How does a protein grip a surface where greasy side chains sit next to charged ones? The site considered here, on the C-terminal domain of Pediococcus pentosaceus beta-galactosidase, mixes aromatic and aliphatic residues with arginines and an aspartate. A binder must cover nonpolar surface without stranding polar groups away from water. Every structure and outcome below is computed, and none has been tested by experiment.

The target sequence is: MDKYSLRDSQIPFENTDAHLSVQVRQDERQKYYFITNYTDNKQIALFKDSYTEMLSGNSLNGSTTLEPYQVIVATKD

The starting binder, a nanobody numbered sequentially along its chain, is: EVQLVESGGGLVQAGESLRLSCAASGSTSRFTYMGWYRQPPGKQREGVAAIIIGDYALYAESVKGRFAISKANAKNTVYLQMNSLRPEDTAVYYCKVKHRGIYYWGQGTQVTVSS

Folding the sequences together gives this model.
């Protein structure tokens, strides 16, 4: 097994060729998905499932635009 | 069990500042979430600012650049520095923390900003 590959279950969006980085952090039982647009162009995340953006409470369940250098922190529903 | 007590609310003029405090009973080294929410009159409660795991700070767009969240681990206290206050910041402000997977809320403190 390649220990350095992200597992599909840890990538919250289906368009993995987007210029978005994902870091997964976890407390007791909840994963936090830190999704970063590291470019100076808008990027689109096509979420696989239903997620909720931290703090705002906005639903992330489909096409979501990230502004340049935007970070979204999400939890899976 | 975690108990939270907010303080620092009050009546101020637009453009002034307030600092909210939330004292928690328990270990702050075990809080993976510490944040502030507010409920404006007649509206739903909304998130304002939070410190999450890795000490990452989040802010609502409406308060970015004006509000600052911080914590004092030795005092089990989270703070919200609110600068350049506006009438639309008028709300009951609630502190929220997560301890061992459970969220706890404070009783709320009123902030009223007059024009």
């Amino acid at each position: 097994m390649d220990k350095y590959s992200l597992r599909d279950s840890q990538i919250p969006f289906e368009n993995t060729d987007a210029h978005l980085s994902v870091q997964v952090r976890q407390d007791e039982r909840q994963k936090y998905y830190f999704i970063t647009n590291y470019t100076d162009n808008k990027q689109i995340a096509l979420f696989k499932d239903s997620y909720t953006e931290m703090l705002s409470g906005n639903s992330l369940n489909g096409s979501t635009t990230l502004e340049p250098y935007q970070v979204i922190v999400a939890t899976k529903d | 069990e975690v108990q939270l007590v907010e303080s620092g609310g009050g009546l101020v003029q637009a453009g002034e500042s307030l600092r909210l405090s939330c004292a928690a009973s328990g270990s702050t080294s075990r809080f993976t979430y510490m944040g502030w929410y507010r409920q404006p009159p007649g509206k739903q409660r909304e998130g304002v600012a939070a410190i999450i795991i890795g000490d990452y700070a989040l802010y609502a767009e409406s308060v970015k650049g004006r509000f600052a969240i911080s914590k004092a681990n030795a005092k089990n206290t989270v703070y919200l520095q609110m600068n350049s206050l506006r009438p639309e910041d008028t709300a009951v402000y609630y502190c929220k923390v997560k301890h061992r997977g459970i969220y706890y809320w404070g009783q709320g403190t009123q902030v009223t900003v007059s024009s």

At the outset, the binder's CDR2 residues I52 and Y56 rest on target F34 and V73, its L58 on target L55 and V73, and its I53 on target R25, Q26 and Y32. From CDR1, binder T32 hydrogen-bonds to target D27 and binder Y33 touches target M54. Each design is made from and compared with the baseline, the best design so far.

With K98L, in CDR3, predicted binding comes out stronger than for the start. The lysine forms a salt bridge with target D27 and a hydrogen bond to Q30, whereas leucine lies against target D27, E28 and R29. Binder T32 also gains a hydrogen bond to target E28. The salt bridge may barely repay the cost of stripping water from its charges. This design becomes the baseline.

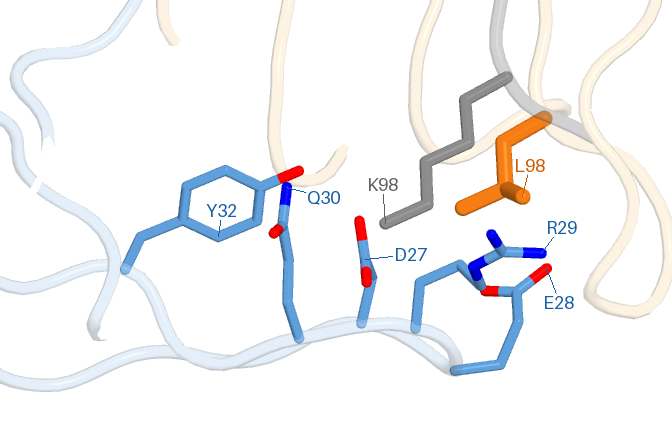
K98L beside target D27, E28, R29, Q30 and Y32, with the old side chain gray, the new one orange and target residues blue. The close-ups each come from a single predicted structure, whose polar contacts are dashed; the description keeps to bonds found in a majority of the models.

After A57T, in CDR2, the model expects a large loss in affinity. Neither residue makes steady contact with the target, yet the binder shifts and its T32 loses the bond to target E28. Branched threonine may disturb the loop, though the contacts do not settle the cause.

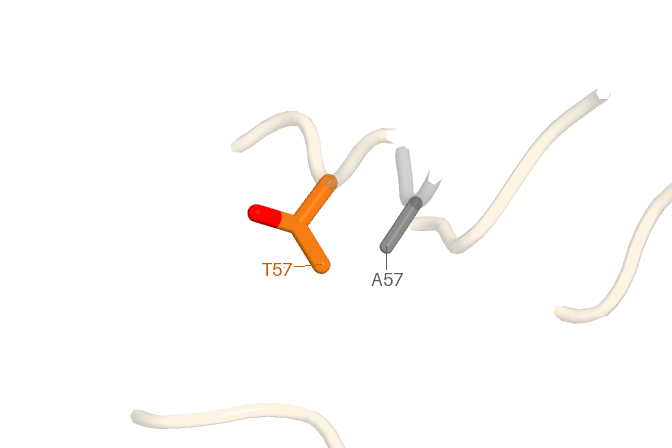
A57T, with no target residue close enough to be drawn.

Introduced into the baseline, L58F produces a large predicted loss in binding. Leucine nestles against target M54, L55 and V73, while the phenylalanine variant cannot be placed reliably. A rigid ring is probably too bulky here.

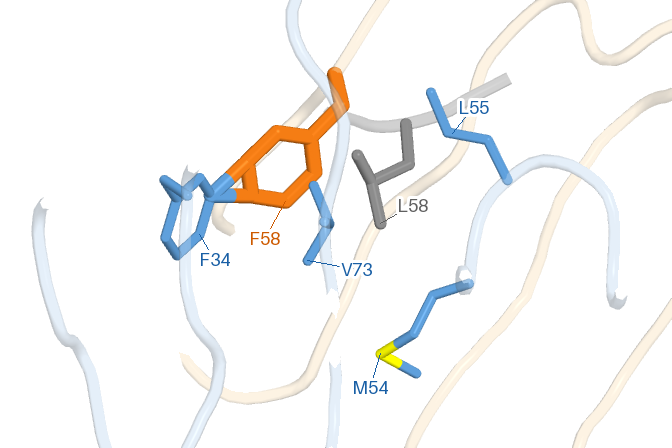
L58F with target F34, M54, L55 and V73.

The T32K/L58Q variant shows much reduced binding in the model. Lysine lies against target D27, replacing threonine's hydrogen bond to E28. Glutamine keeps contact with target L55 and bonds to the V71 backbone, but gives up M54 and V73. The binder moves, and its I52 leaves target Y32 and F34.

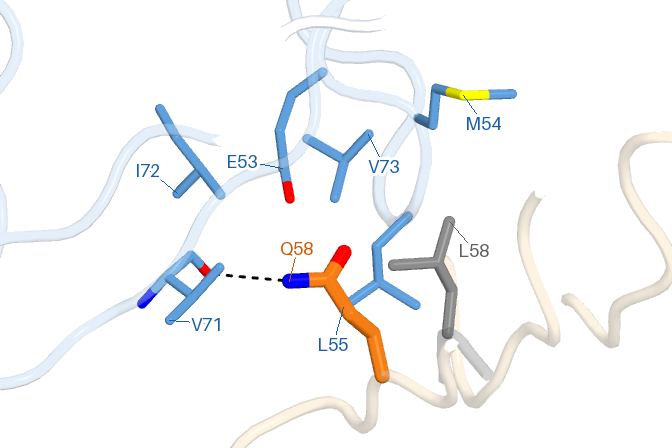
L58Q with target E53, M54, L55, V71, I72 and V73.

When you put L58Q alone into the binder, predicted affinity falls. Glutamine makes the same trade, and its backbone bond apparently fails to cover the lost nonpolar contact in this setting. The drop is smaller than for the pair, suggesting that T32K adds to the damage there.

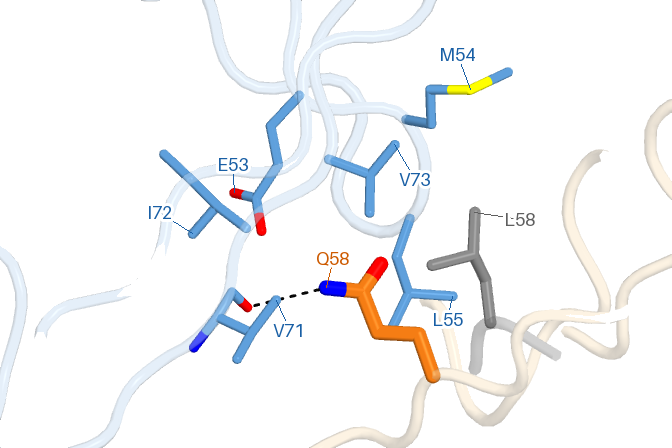
L58Q on its own, with target M54, L55, V71 and V73 among the neighbors.

By the model's reckoning, I102V/Y103F makes a far weaker binder. In the baseline's CDR3, Y103 leans on target R29 and I102 just grazes it. Removing only a methyl group and a hydroxyl leaves no trustworthy binding arrangement, which these few contacts do not explain.

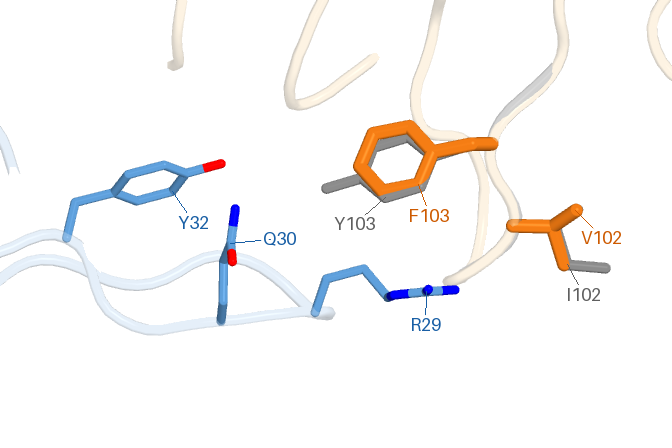
I102V/Y103F laid onto the earlier design's pose, near target R29, Q30 and Y32.

With R30G/I53L/L58Q, computed binding comes out stronger than for the baseline. Binder position 30, in CDR1, has no steady target contact before or after. Leucine at 53 keeps target R25 and Y32 and exchanges Q26 for F34, plausibly suiting the two aromatic rings. Binder Q58 again bonds to the target V71 backbone, and binder T32 and Y33 gain hydrogen bonds to target Y32 and the M54 backbone, respectively. Since L58Q alone is unfavorable, one or both companions presumably offset its cost or change its fit. All three carry forward into the new baseline.

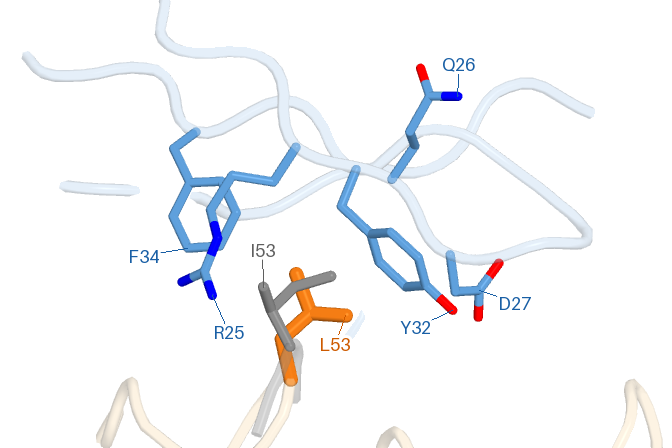
I53L with target R25, Q26, D27, Y32 and F34.

After I52R/R100E, the binder is expected to lose much of its affinity. Glutamate should relieve the repulsion between binder R100, in CDR3, and target R29. Arginine at 52, however, puts a charge where isoleucine touches the nonpolar target M54 and V73. No dependable complex emerges. Burying that charge is a plausible cause, but neither change is tested alone.

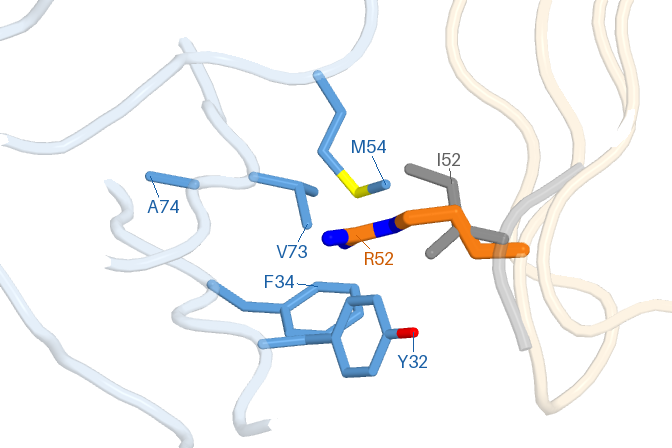
I52R laid onto the earlier design's pose, near target Y32, F34, M54, V73 and A74.

In CDR2, D55L/Y56L produces a steep loss in modelled binding. Leucine at binder position 55 still touches target R25 but cannot form aspartate's salt bridge. Leucine at 56 keeps target F34 and V71 but loses V73. Binder T32 and Y33 also lose their hydrogen bonds, so the loss may have several sources.

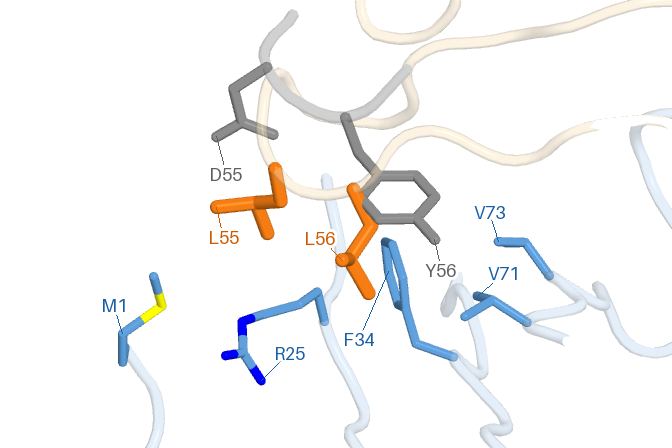
D55L/Y56L with target M1, R25, F34, V71 and V73.

The T32N/L53G/Y56S variant shows sharply reduced predicted binding. Asparagine replaces the threonine bonded to target Y32, while glycine and serine strip away two side chains that cover target F34 and its neighbors. The model finds no convincing placement, probably because so much nonpolar surface is gone.

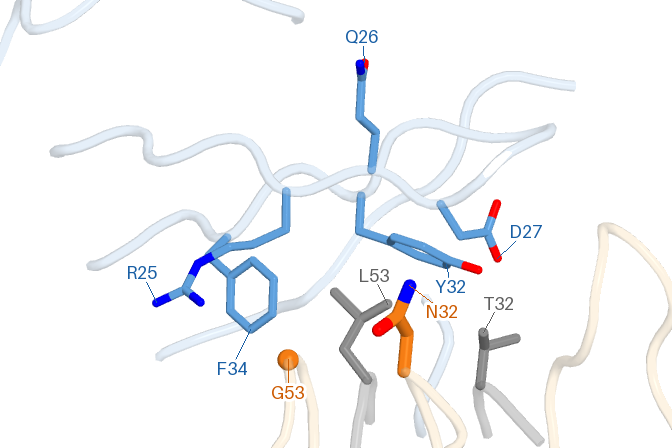
T32N/L53G with target R25, Q26, D27, Y32 and F34.

When you put T28I/T32K into CDR1, predicted affinity rises. Binder position 28 makes no steady target contact with either residue. Lysine at 32 gives up the hydrogen bond to target Y32 and lies against D27, where opposite charges may help even without a salt bridge. Binder R100 also no longer sits close to target R29. Given the earlier result with T32K, any benefit from lysine seems to depend on its surroundings, and T28I could contribute. Both changes join the baseline.

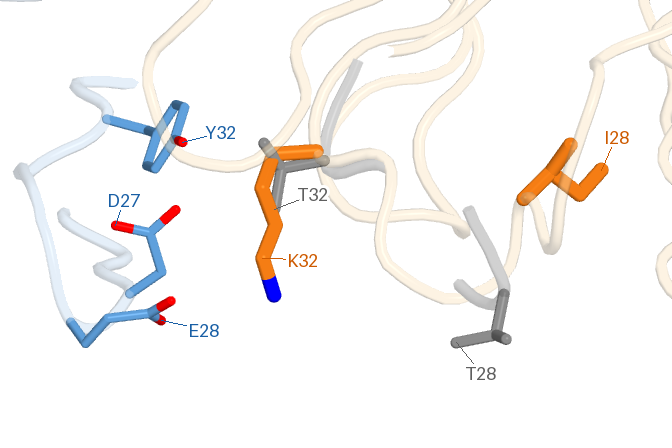
T28I/T32K with target D27, E28 and Y32.

By the model's reckoning, the L98I variant is a much weaker binder. Leucine by now only brushes target Q30, Y32 and M54, and isoleucine brushes M54 alone. Such light contacts hardly explain the drop, although branching nearer the backbone might alter how CDR3 sits.

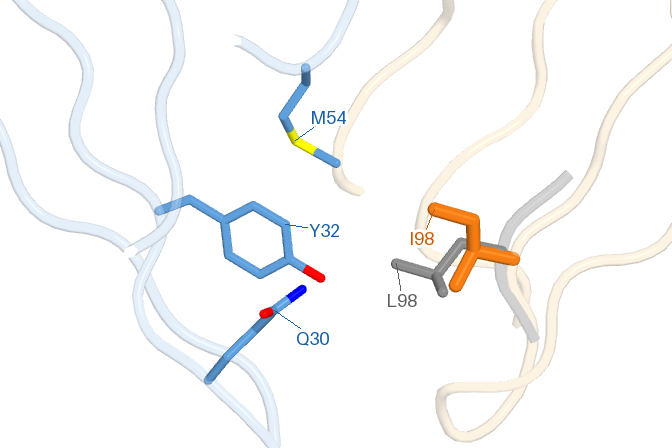
L98I with target Q30, Y32 and M54.

With I52V/Q58L/L98K, predicted binding comes out far weaker. Valine trades target V73 for Y32 and M54. Leucine at 58 touches target V71 and V73 but cannot make glutamine's backbone bond, and binder Y56 loses V73. The restored lysine merely skims target Q30, without its original salt bridge. Restoring a residue need not restore its contacts.

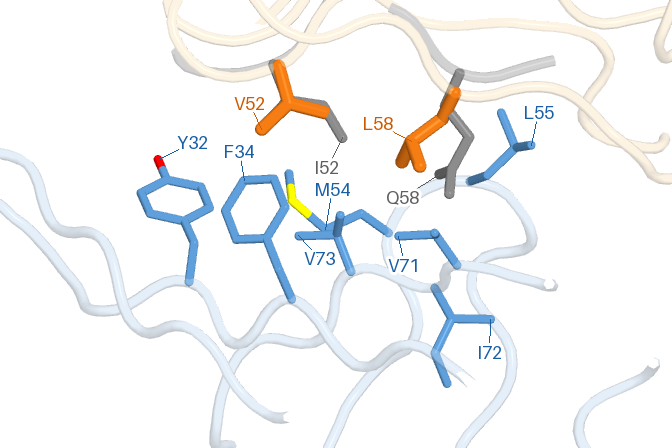
I52V/Q58L with target Y32, F34, M54, L55, V71, I72 and V73.

After I52Y/L98I, the model projects a large loss in affinity. Tyrosine reaches target Y32, F34 and M54 as well as V73, while isoleucine at 98 makes only glancing contact. Meanwhile, binder Y33 and framework Y37 lose their hydrogen bonds to the target backbone at M54 and L55. The ring may crowd them out, but L98I is already costly alone.

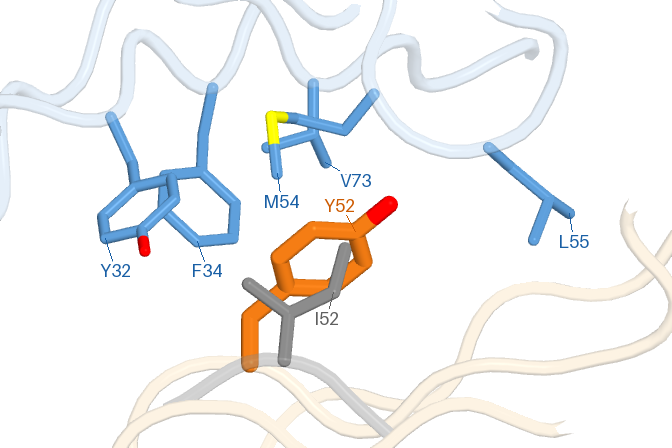
I52Y with target Y32, F34, M54, L55 and V73.

Introduced into the baseline, Y56K/G101E produces a large computed loss in binding. Lysine replaces the ring lying on target F34 and V73, and glutamate replaces a CDR3 glycine that grazes target R29. The complex is no longer modelled with confidence. A charge on the nonpolar patch or lost loop flexibility could be responsible.

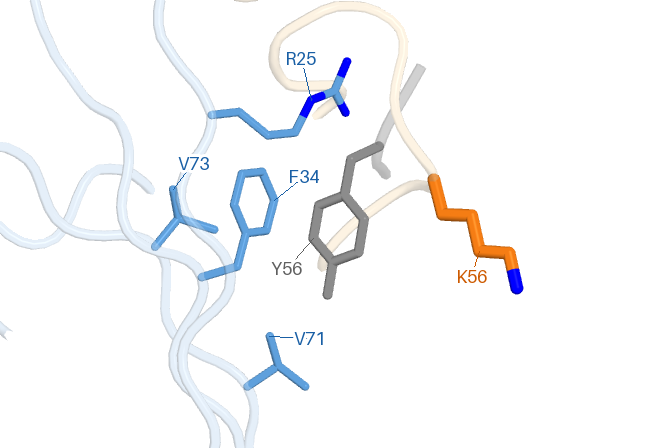
Y56K with target R25, F34, V71 and V73.

The L98F variant shows greatly reduced binding in the prediction. Phenylalanine touches target D27, Q30 and Y32 only lightly and loses leucine's faint contact with M54. As with isoleucine, shape seems to matter more than hydrophobicity, though the contacts give little explanation.

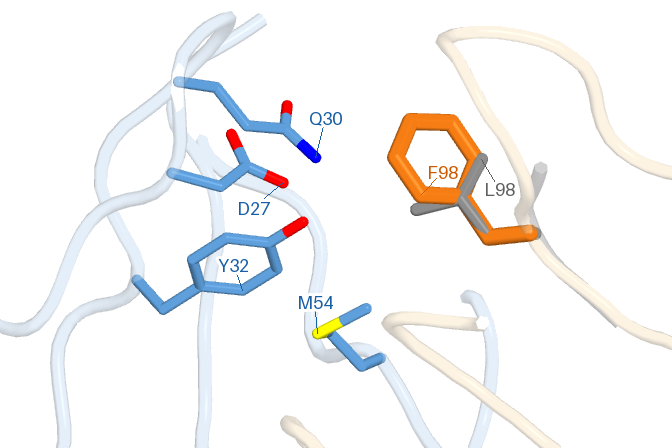
L98F with target D27, Q30, Y32 and M54.

When you put L53F/L98F into the binder, expected affinity falls steeply, and no reliable complex forms in the model. A ring may not fit where binder L53 meets target R25, Y32 and F34, but L98F alone already carries a heavy penalty.

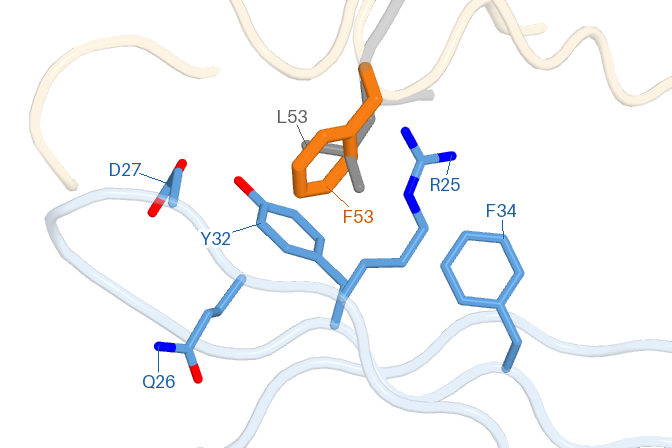
L53F with target R25, Q26, D27, Y32 and F34.

The best design overall carries T28I/R30G/T32K/I53L/L58Q/K98L. Its interface is modelled with confidence, and it is predicted to bind far better than the start.

Its sequence is: EVQLVESGGGLVQAGESLRLSCAASGSISGFKYMGWYRQPPGKQREGVAAIILGDYAQYAESVKGRFAISKANAKNTVYLQMNSLRPEDTAVYYCKVLHRGIYYWGQGTQVTVSS

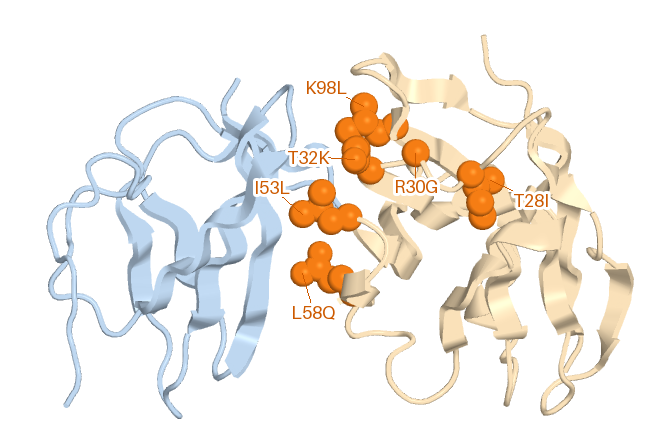
The whole final complex, with the target pale blue, the binder pale orange and side chains that differ from the start as orange spheres.

The predictions favor a binder whose CDR2 covers target Y32, F34 and V73 with medium aliphatic side chains at 52 and 53 and a tyrosine at 56. Polar partners surround this patch. Binder D55 pairs with target R25, binder K32 lies against target D27, and binder Y33, Y37 and Q58 bond to the target backbone at M54, L55 and V71. K32 and Q58 are favored only alongside their companion changes. At binder position 98, leucine is preferred to lysine, isoleucine and phenylalanine, and at 57 alanine is preferred to threonine.

The predictions argue against phenylalanine at binder position 58. They also discourage charges at 52 or 56 and smaller side chains at 52, 53 or 56, although that evidence comes only from combined changes.